# Designing a minibinder against a Streptomycetaceae protein-tyrosine-phosphatase

The target was a protein-tyrosine-phosphatase from Streptomycetaceae.

Target sequence: MSSRRRRVLVICKGNHCRSPIAALVIAEQSGSTLDVRSAGLRNWHVGKPAHPLMIEAAAALGYDLTHHRGQILDEGLLAWADDLIAVDEETAQAVQYLAGPNRPVHTLAPGIADPWGGGPDDFTNTILEIQRTVALLHEA

Starting binder: NRPLLRSVLREARRIRRAGSPAAARQFRELEARAIREAGDDKNAQFKVKMIVYHLATGEDGEDLV

All structures and binding outcomes described here were predicted by computer, and none was measured.

## The binder's tail and third helix

Step 1 changed L to E at position 64, in the binder's C-terminal loop, and the calculation disfavored it. The leucine had only grazed target L41, R42 and I72, and the glutamate found no lasting partner. Binder M50 also lost contact with target L41 and I72, and the backbone of binder D60 lost its hydrogen bond to target R42. A charge beside those hydrophobic residues may have unsettled the tail.

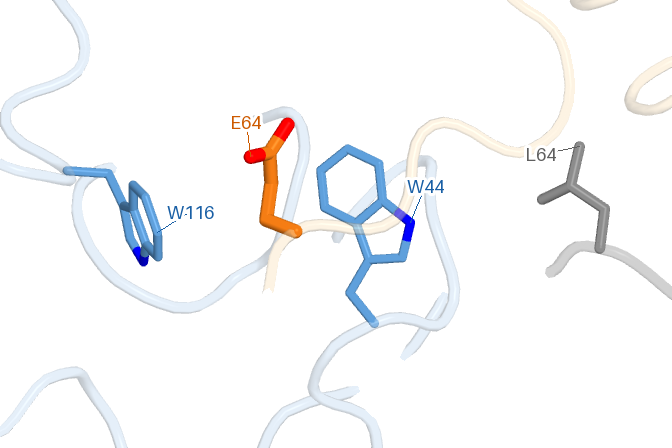
L to E at position 64 near target W44 and W116, with the old binder laid onto the new pose, the old side chain in gray, the new one in orange and target residues in blue. Each close-up shows one of several predicted models, with close polar atoms joined by dashes; the text goes by what most predictions agree on, which may be fewer bonds.

Step 2, A to M at position 56 in helix 3, was expected to give a stronger binder. The alanine had made no stable contact, whereas the methionine lay against target Y97. Its longer, flexible side chain probably covered aromatic surface that a methyl group could not reach. This design became the parent.

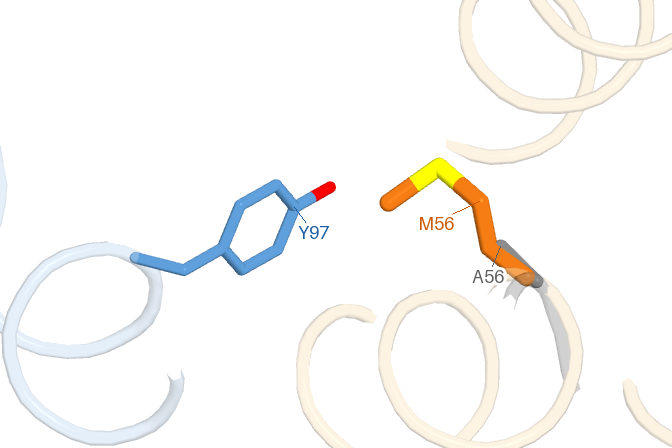
A to M at position 56, beside target Y97.

Step 3 combined M to V at position 50 with Y to W at position 53, both in helix 3, and was strongly disfavored. The methionine had spanned target L41, I72 and L98, but the shorter valine reached only L98. The tryptophan stayed against target A94 and Y97 and added Q93, while giving up the tyrosine's hydrogen bond to the A94 backbone. Binder H54 and D63 lost contacts too. Either mutation could have been responsible.

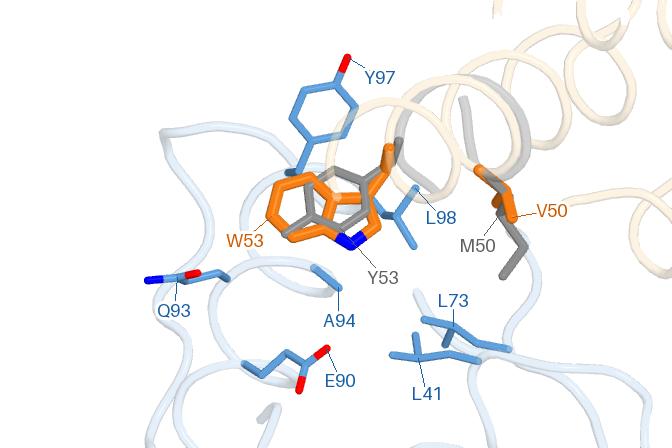
M to V at position 50 and Y to W at position 53, with target L41, Q93, A94, Y97 and L98.

In step 4, K to W at position 49, also in helix 3, gave a predicted weaker binder. The lysine had rested against target L98 and hydrogen bonded to its backbone, while the tryptophan only brushed Y97 and L98. The broad, rigid ring seemed to fit this spot poorly.

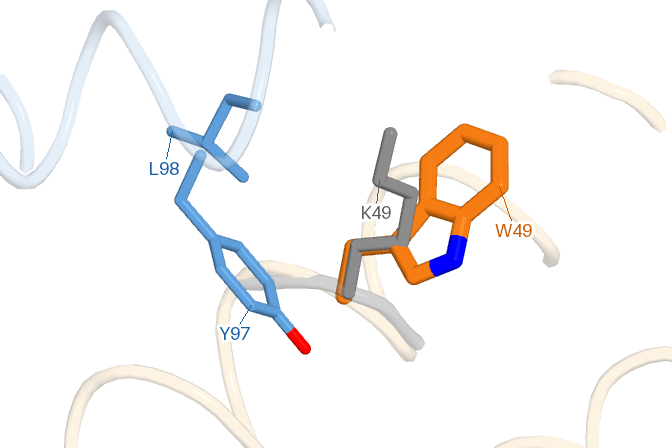
K to W at position 49, next to target Y97 and L98.

Step 5 changed Y to S at position 53, and the result was expected to bind much more weakly. Serine still touched target Y97 but lost both the packing and the backbone hydrogen bond at A94. This suggested that the position needed a side chain big enough to lie across the target's helix, and that a hydroxyl alone was no substitute.

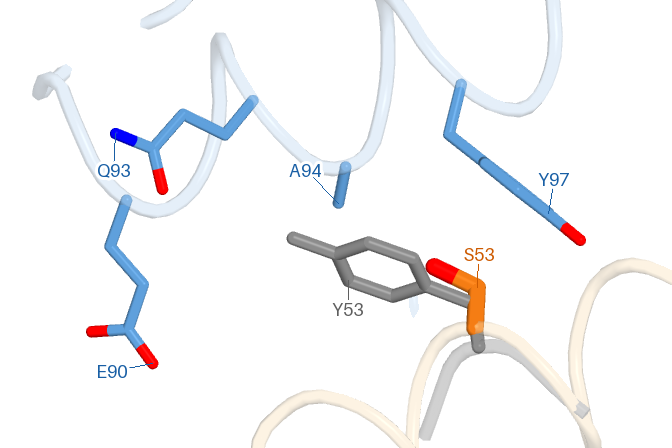
Y to S at position 53, facing target E90, Q93, A94 and Y97.

Step 6, F to R at position 46 in helix 3, was heavily disfavored by the calculation. The phenylalanine had sat among target L73, D74, L78 and L98. The arginine variant could not be placed reliably on the target, so its contacts were unknown. A charged group was plausibly too costly to bury among these leucines, even with an aspartate nearby.

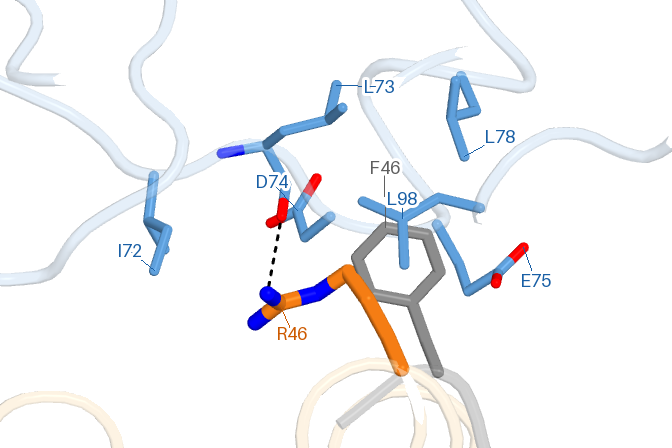
F to R at position 46, with target L73, D74, L78 and L98.

## Where helix 3 meets the loop

Step 7 changed E to D at position 59, in the binder's loop, and was predicted to weaken binding. The aspartate kept the salt bridges to target K13 and R42 and no longer sat near the like charge of target E90, so the local contacts did not explain the result. Elsewhere, binder Y53 lost its hydrogen bond to target A94, perhaps because the shorter acid pulled the binder into a different position.

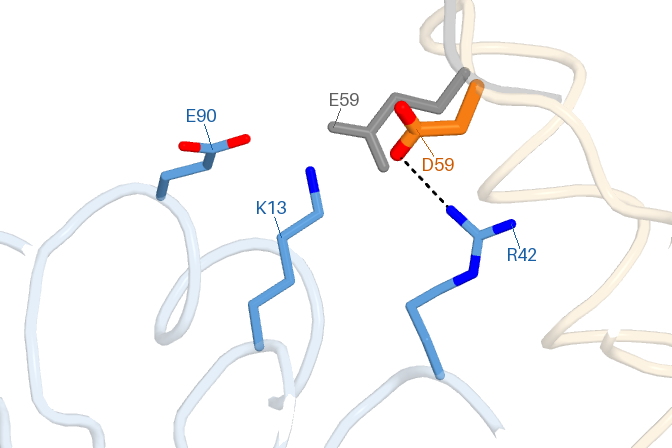
E to D at position 59, among target K13, R42 and E90.

With M to F at position 56, step 8 was disfavored. The methionine's contact with target Y97 disappeared, and the phenylalanine made no steady one in its place. Hydrophobicity alone was apparently not enough, and methionine's ability to bend toward the ring may have mattered.

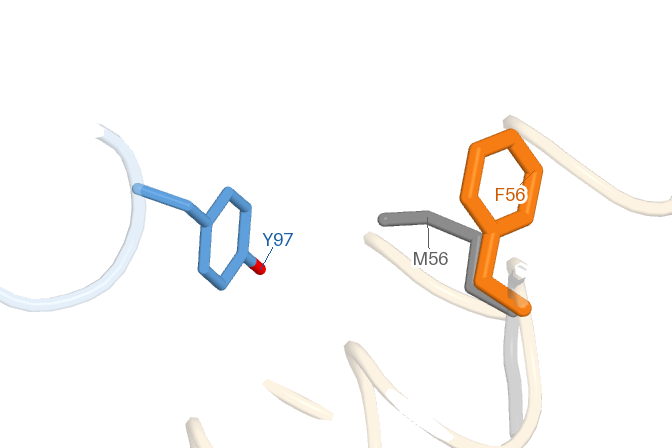
M to F at position 56, shown with target Y97.

Step 9, H to P at position 54, was expected to produce a much weaker binder. The histidine had touched target L41 and R42, and the proline kept only R42. Hydrogen bonds from binder K49, Y53 and D60 to the target vanished as well. Proline lacks the backbone NH that a helix relies on, so distortion of helix 3 was a likely cause of these scattered losses.

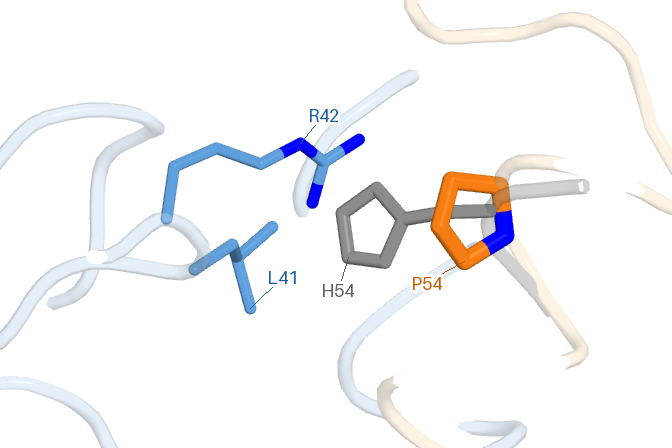
H to P at position 54, beside target L41 and R42.

Step 10 paired E to D at position 59 with G to S at position 61, and the calculation strongly disfavored it. The salt bridges from position 59 to target K13 and R42 were gone, as was the glycine's faint contact with R42. Binder M50 and D60 lost contacts, while binder K42 and F46 settled against target E75. Aspartate alone had preserved the salt bridges, so replacing the flexible glycine may have reshaped the loop.

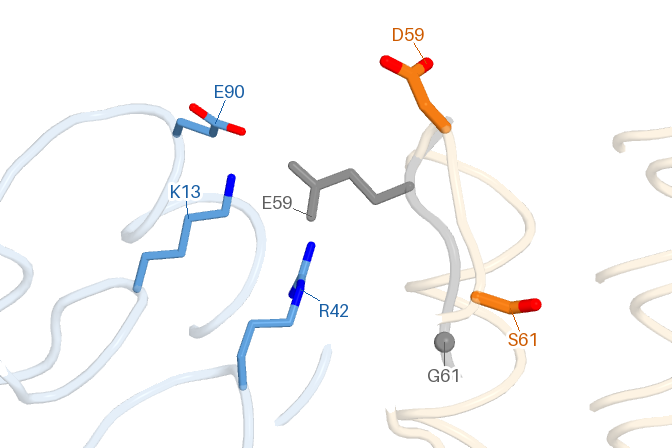
E to D at position 59 and G to S at position 61, near target K13, R42 and E90.

## The hydrophobic face and the basic patch

In step 11, Y to L at position 53 and D to E at position 63 gave a design expected to be a far weaker binder. The leucine touched target A94, Y97 and L98 but could not form the tyrosine's hydrogen bond. In the loop, the glutamate kept the salt bridge to target R42, yet lost contact with W44 and some hydrogen bonding to N43. Binder M50 also slipped off target L41 and I72. The effects of the two mutations could not be separated.

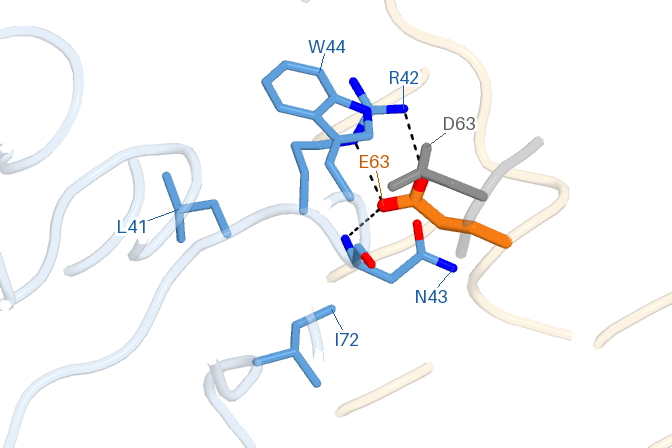
D to E at position 63, with target R42, N43 and W44.

Step 12 changed K to R at position 42 and M to V at position 50, both in helix 3, and was disfavored by a wide margin. The arginine lost the lysine's fleeting contact with target E75. The valine again held target L98 without reaching L41 or I72, and binder H54 came away from L41. Both valine designs had now fared badly, which suggested a need for length at position 50, although valine was never tested alone.

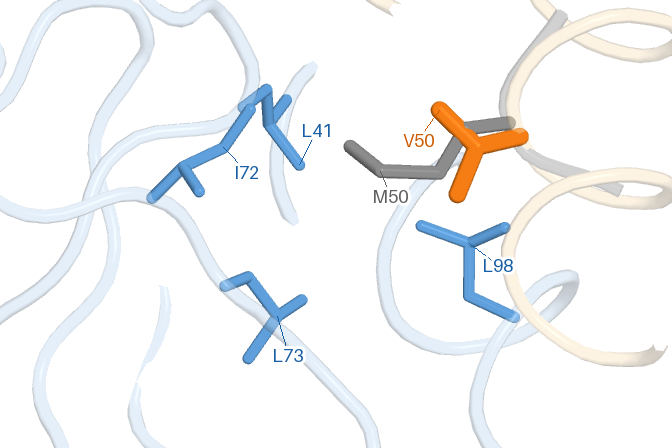
M to V at position 50, among target L41, I72, L73 and L98.

Step 13, Y to F at position 53 with E to M at position 59, lowered predicted binding sharply. The phenylalanine covered target Q93, A94 and Y97 but had no hydroxyl to offer the A94 backbone. The methionine only skimmed target K13, R42 and E90, leaving the basic pair without the glutamate's salt bridges. Losing that charge was a plausible cause, though the ring change may have contributed.

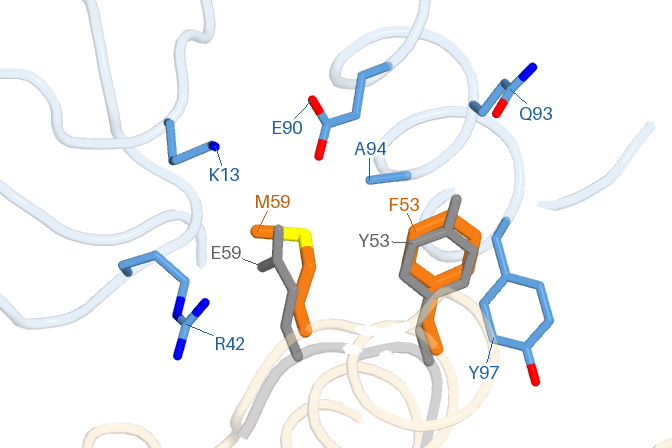
Y to F at position 53 and E to M at position 59, with target K13, R42, A94 and Y97.

Step 14 joined E to M at position 59 with G to L at position 61, and it too was strongly disfavored. The salt bridges from position 59 disappeared again, and the leucine, despite its size, touched target R42 only lightly, as the glycine had. Binder M50 and H54 both lost target L41. Hydrophobic bulk in the loop appeared to be a poor match for this charged patch.

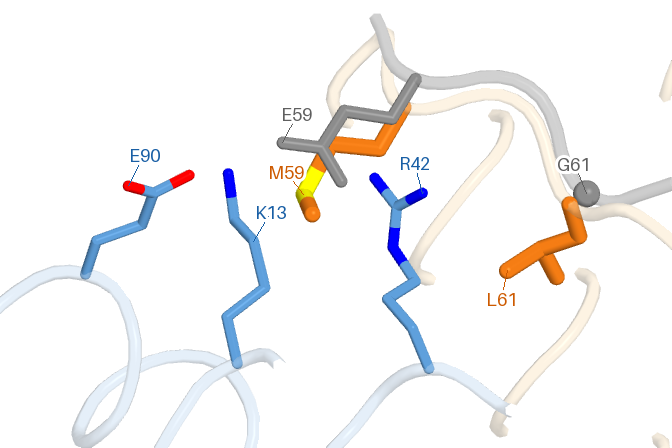
E to M at position 59 and G to L at position 61, facing target K13, R42 and E90.

In step 15, K to I at position 49 left predicted binding about the same, and the parent was retained. The isoleucine lay against target Y97 and L98, while the lysine's hydrogen bond to L98 was lost, along with that from binder Y53 to target A94. The added packing may have offset those losses. Position 49 seemed to tolerate losing its charge, provided the side chain still fitted.

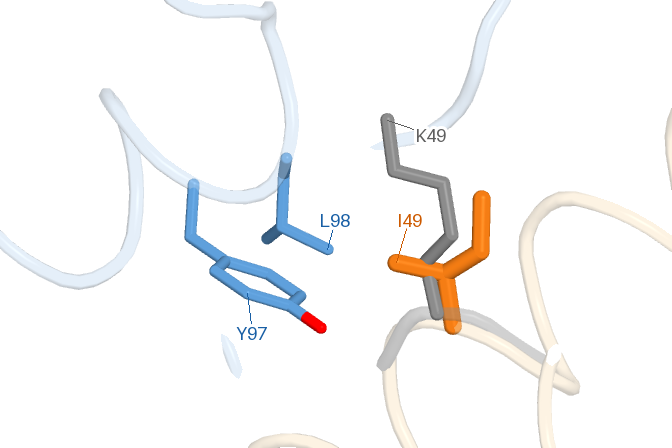
K to I at position 49, beside target Y97 and L98.

Step 16 changed D to S at position 63 and was expected to give a much weaker binder. The aspartate had formed a salt bridge with target R42, hydrogen bonded with N43 and nestled against N43 and W44. Serine managed only hydrogen bonding to N43, and contacts along binder helix 3 shifted too. This single mutation pointed to binder D63 as an anchor for the tail.

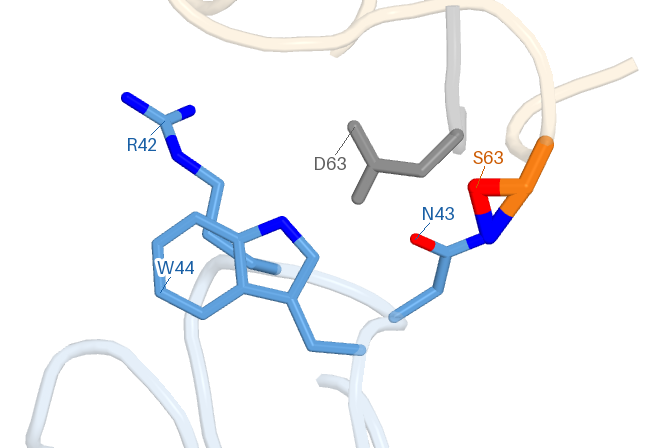
D to S at position 63, next to target R42, N43 and W44.

## Along helix 3, from the leucine patch to target R42

Step 17, F to L at position 46, was favored by the calculation. The leucine kept contact with target D74, L78 and L98 but let go of L73, which binder M50 picked up in exchange for target L41. Binder K42 now leaned on target E75, and binder N43 hydrogen bonded to the E75 backbone. A smaller hydrophobic residue may have let this end of the helix sit closer. The new parent carried L46 and M56.

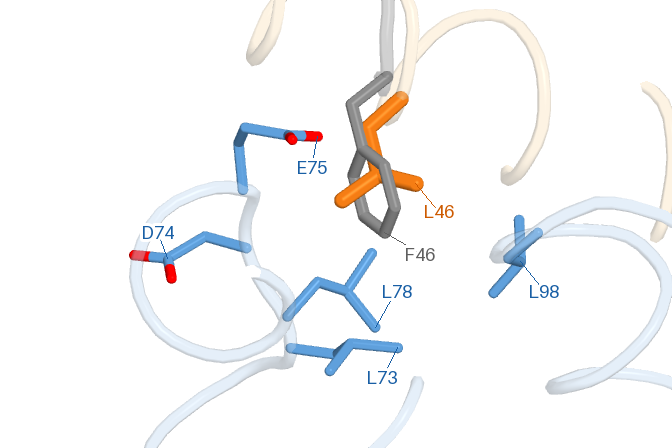
F to L at position 46, among target L73, D74, E75, L78 and L98.

Step 18 combined K to R at position 47 with H to A at position 54, giving a design expected to be a stronger binder. The arginine lightly touched target I72, where the lysine had made no lasting contact. The alanine kept only a trace of the histidine's contact with target R42, and binder L64 now rested against that arginine. Binder Y53 lost its hydrogen bond to target A94. Alanine may have steadied the helix or made room for the tail, but neither mutation could be credited alone. Both were carried into the parent.

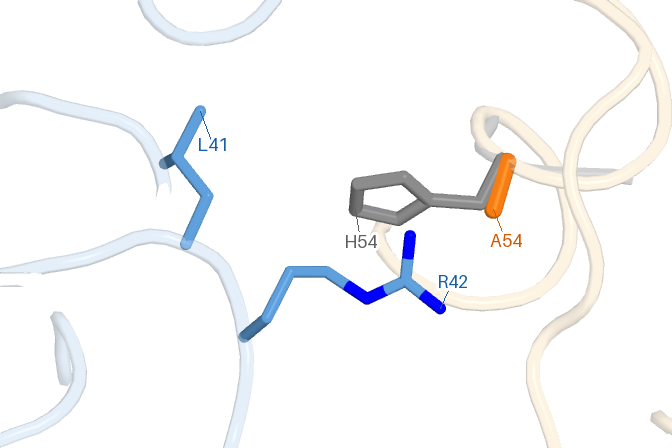
H to A at position 54, near target L41 and R42.

Step 19 changed A to K at position 54 and M to F at position 56, and the calculation disfavored it. The lysine put a positive charge close to target R42, which lost its contact with binder L64. The phenylalanine again failed to hold target Y97. Repulsion may have played a part, but the mutation at position 56 had already been disfavored by itself.

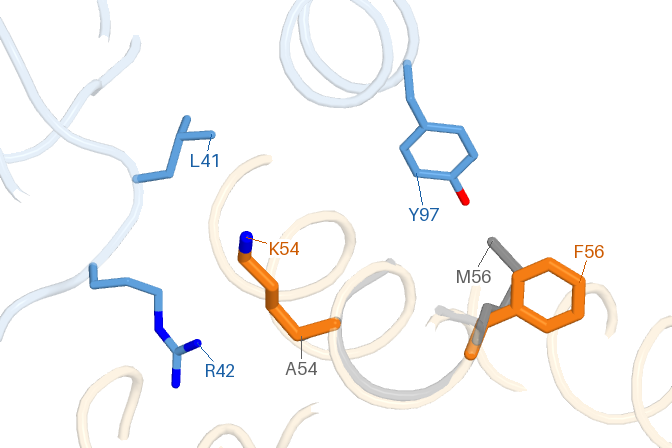
A to K at position 54 and M to F at position 56, with target L41, R42 and Y97.

## The whole interface

The best design overall came from step 18. It differed from the start by F to L at position 46, K to R at position 47, H to A at position 54 and A to M at position 56. It was expected to be a much stronger binder than the starting design, and its interface was predicted with confidence.

Final binder: NRPLLRSVLREARRIRRAGSPAAARQFRELEARAIREAGDDKNAQLRVKMIVYALMTGEDGEDLV

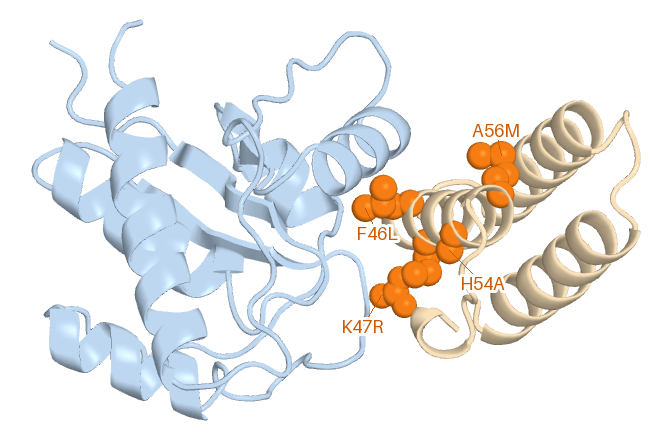
The final complex, with the target in pale blue, the binder in pale orange and the side chains that differ from the start as orange spheres.

## What this target wants from a binder

The predictions favored a helix with well-fitted hydrophobic side chains along the surface formed by target I72, L73, L78, A94, Y97 and L98. On the binder, that meant leucine at position 46, probably a long methionine at 50, tyrosine at 53 and a flexible methionine at 56. The tyrosine's bulk seemed to matter more than its hydrogen bond, which the best design lacked. Position 49 accepted lysine or isoleucine. At the edges, binder E31 hydrogen bonded to target Y97, and binder K42 and N43 met target E75.

They also favored an acidic loop against target K13 and R42, with glutamate at binder position 59 and aspartate at 63, the latter also engaging target N43 and W44. Leucine was preferred to glutamate at 64, so extra negative charge did not help everywhere. Glycine at 61, and alanine at 54 together with arginine at 47, were supported only by steps with paired mutations.

The calculations argued against arginine at binder position 46, large rigid rings at 49 and 56, a small side chain at 53, proline at 54, and shortening the acid at 59 or removing the charge at 59 or 63.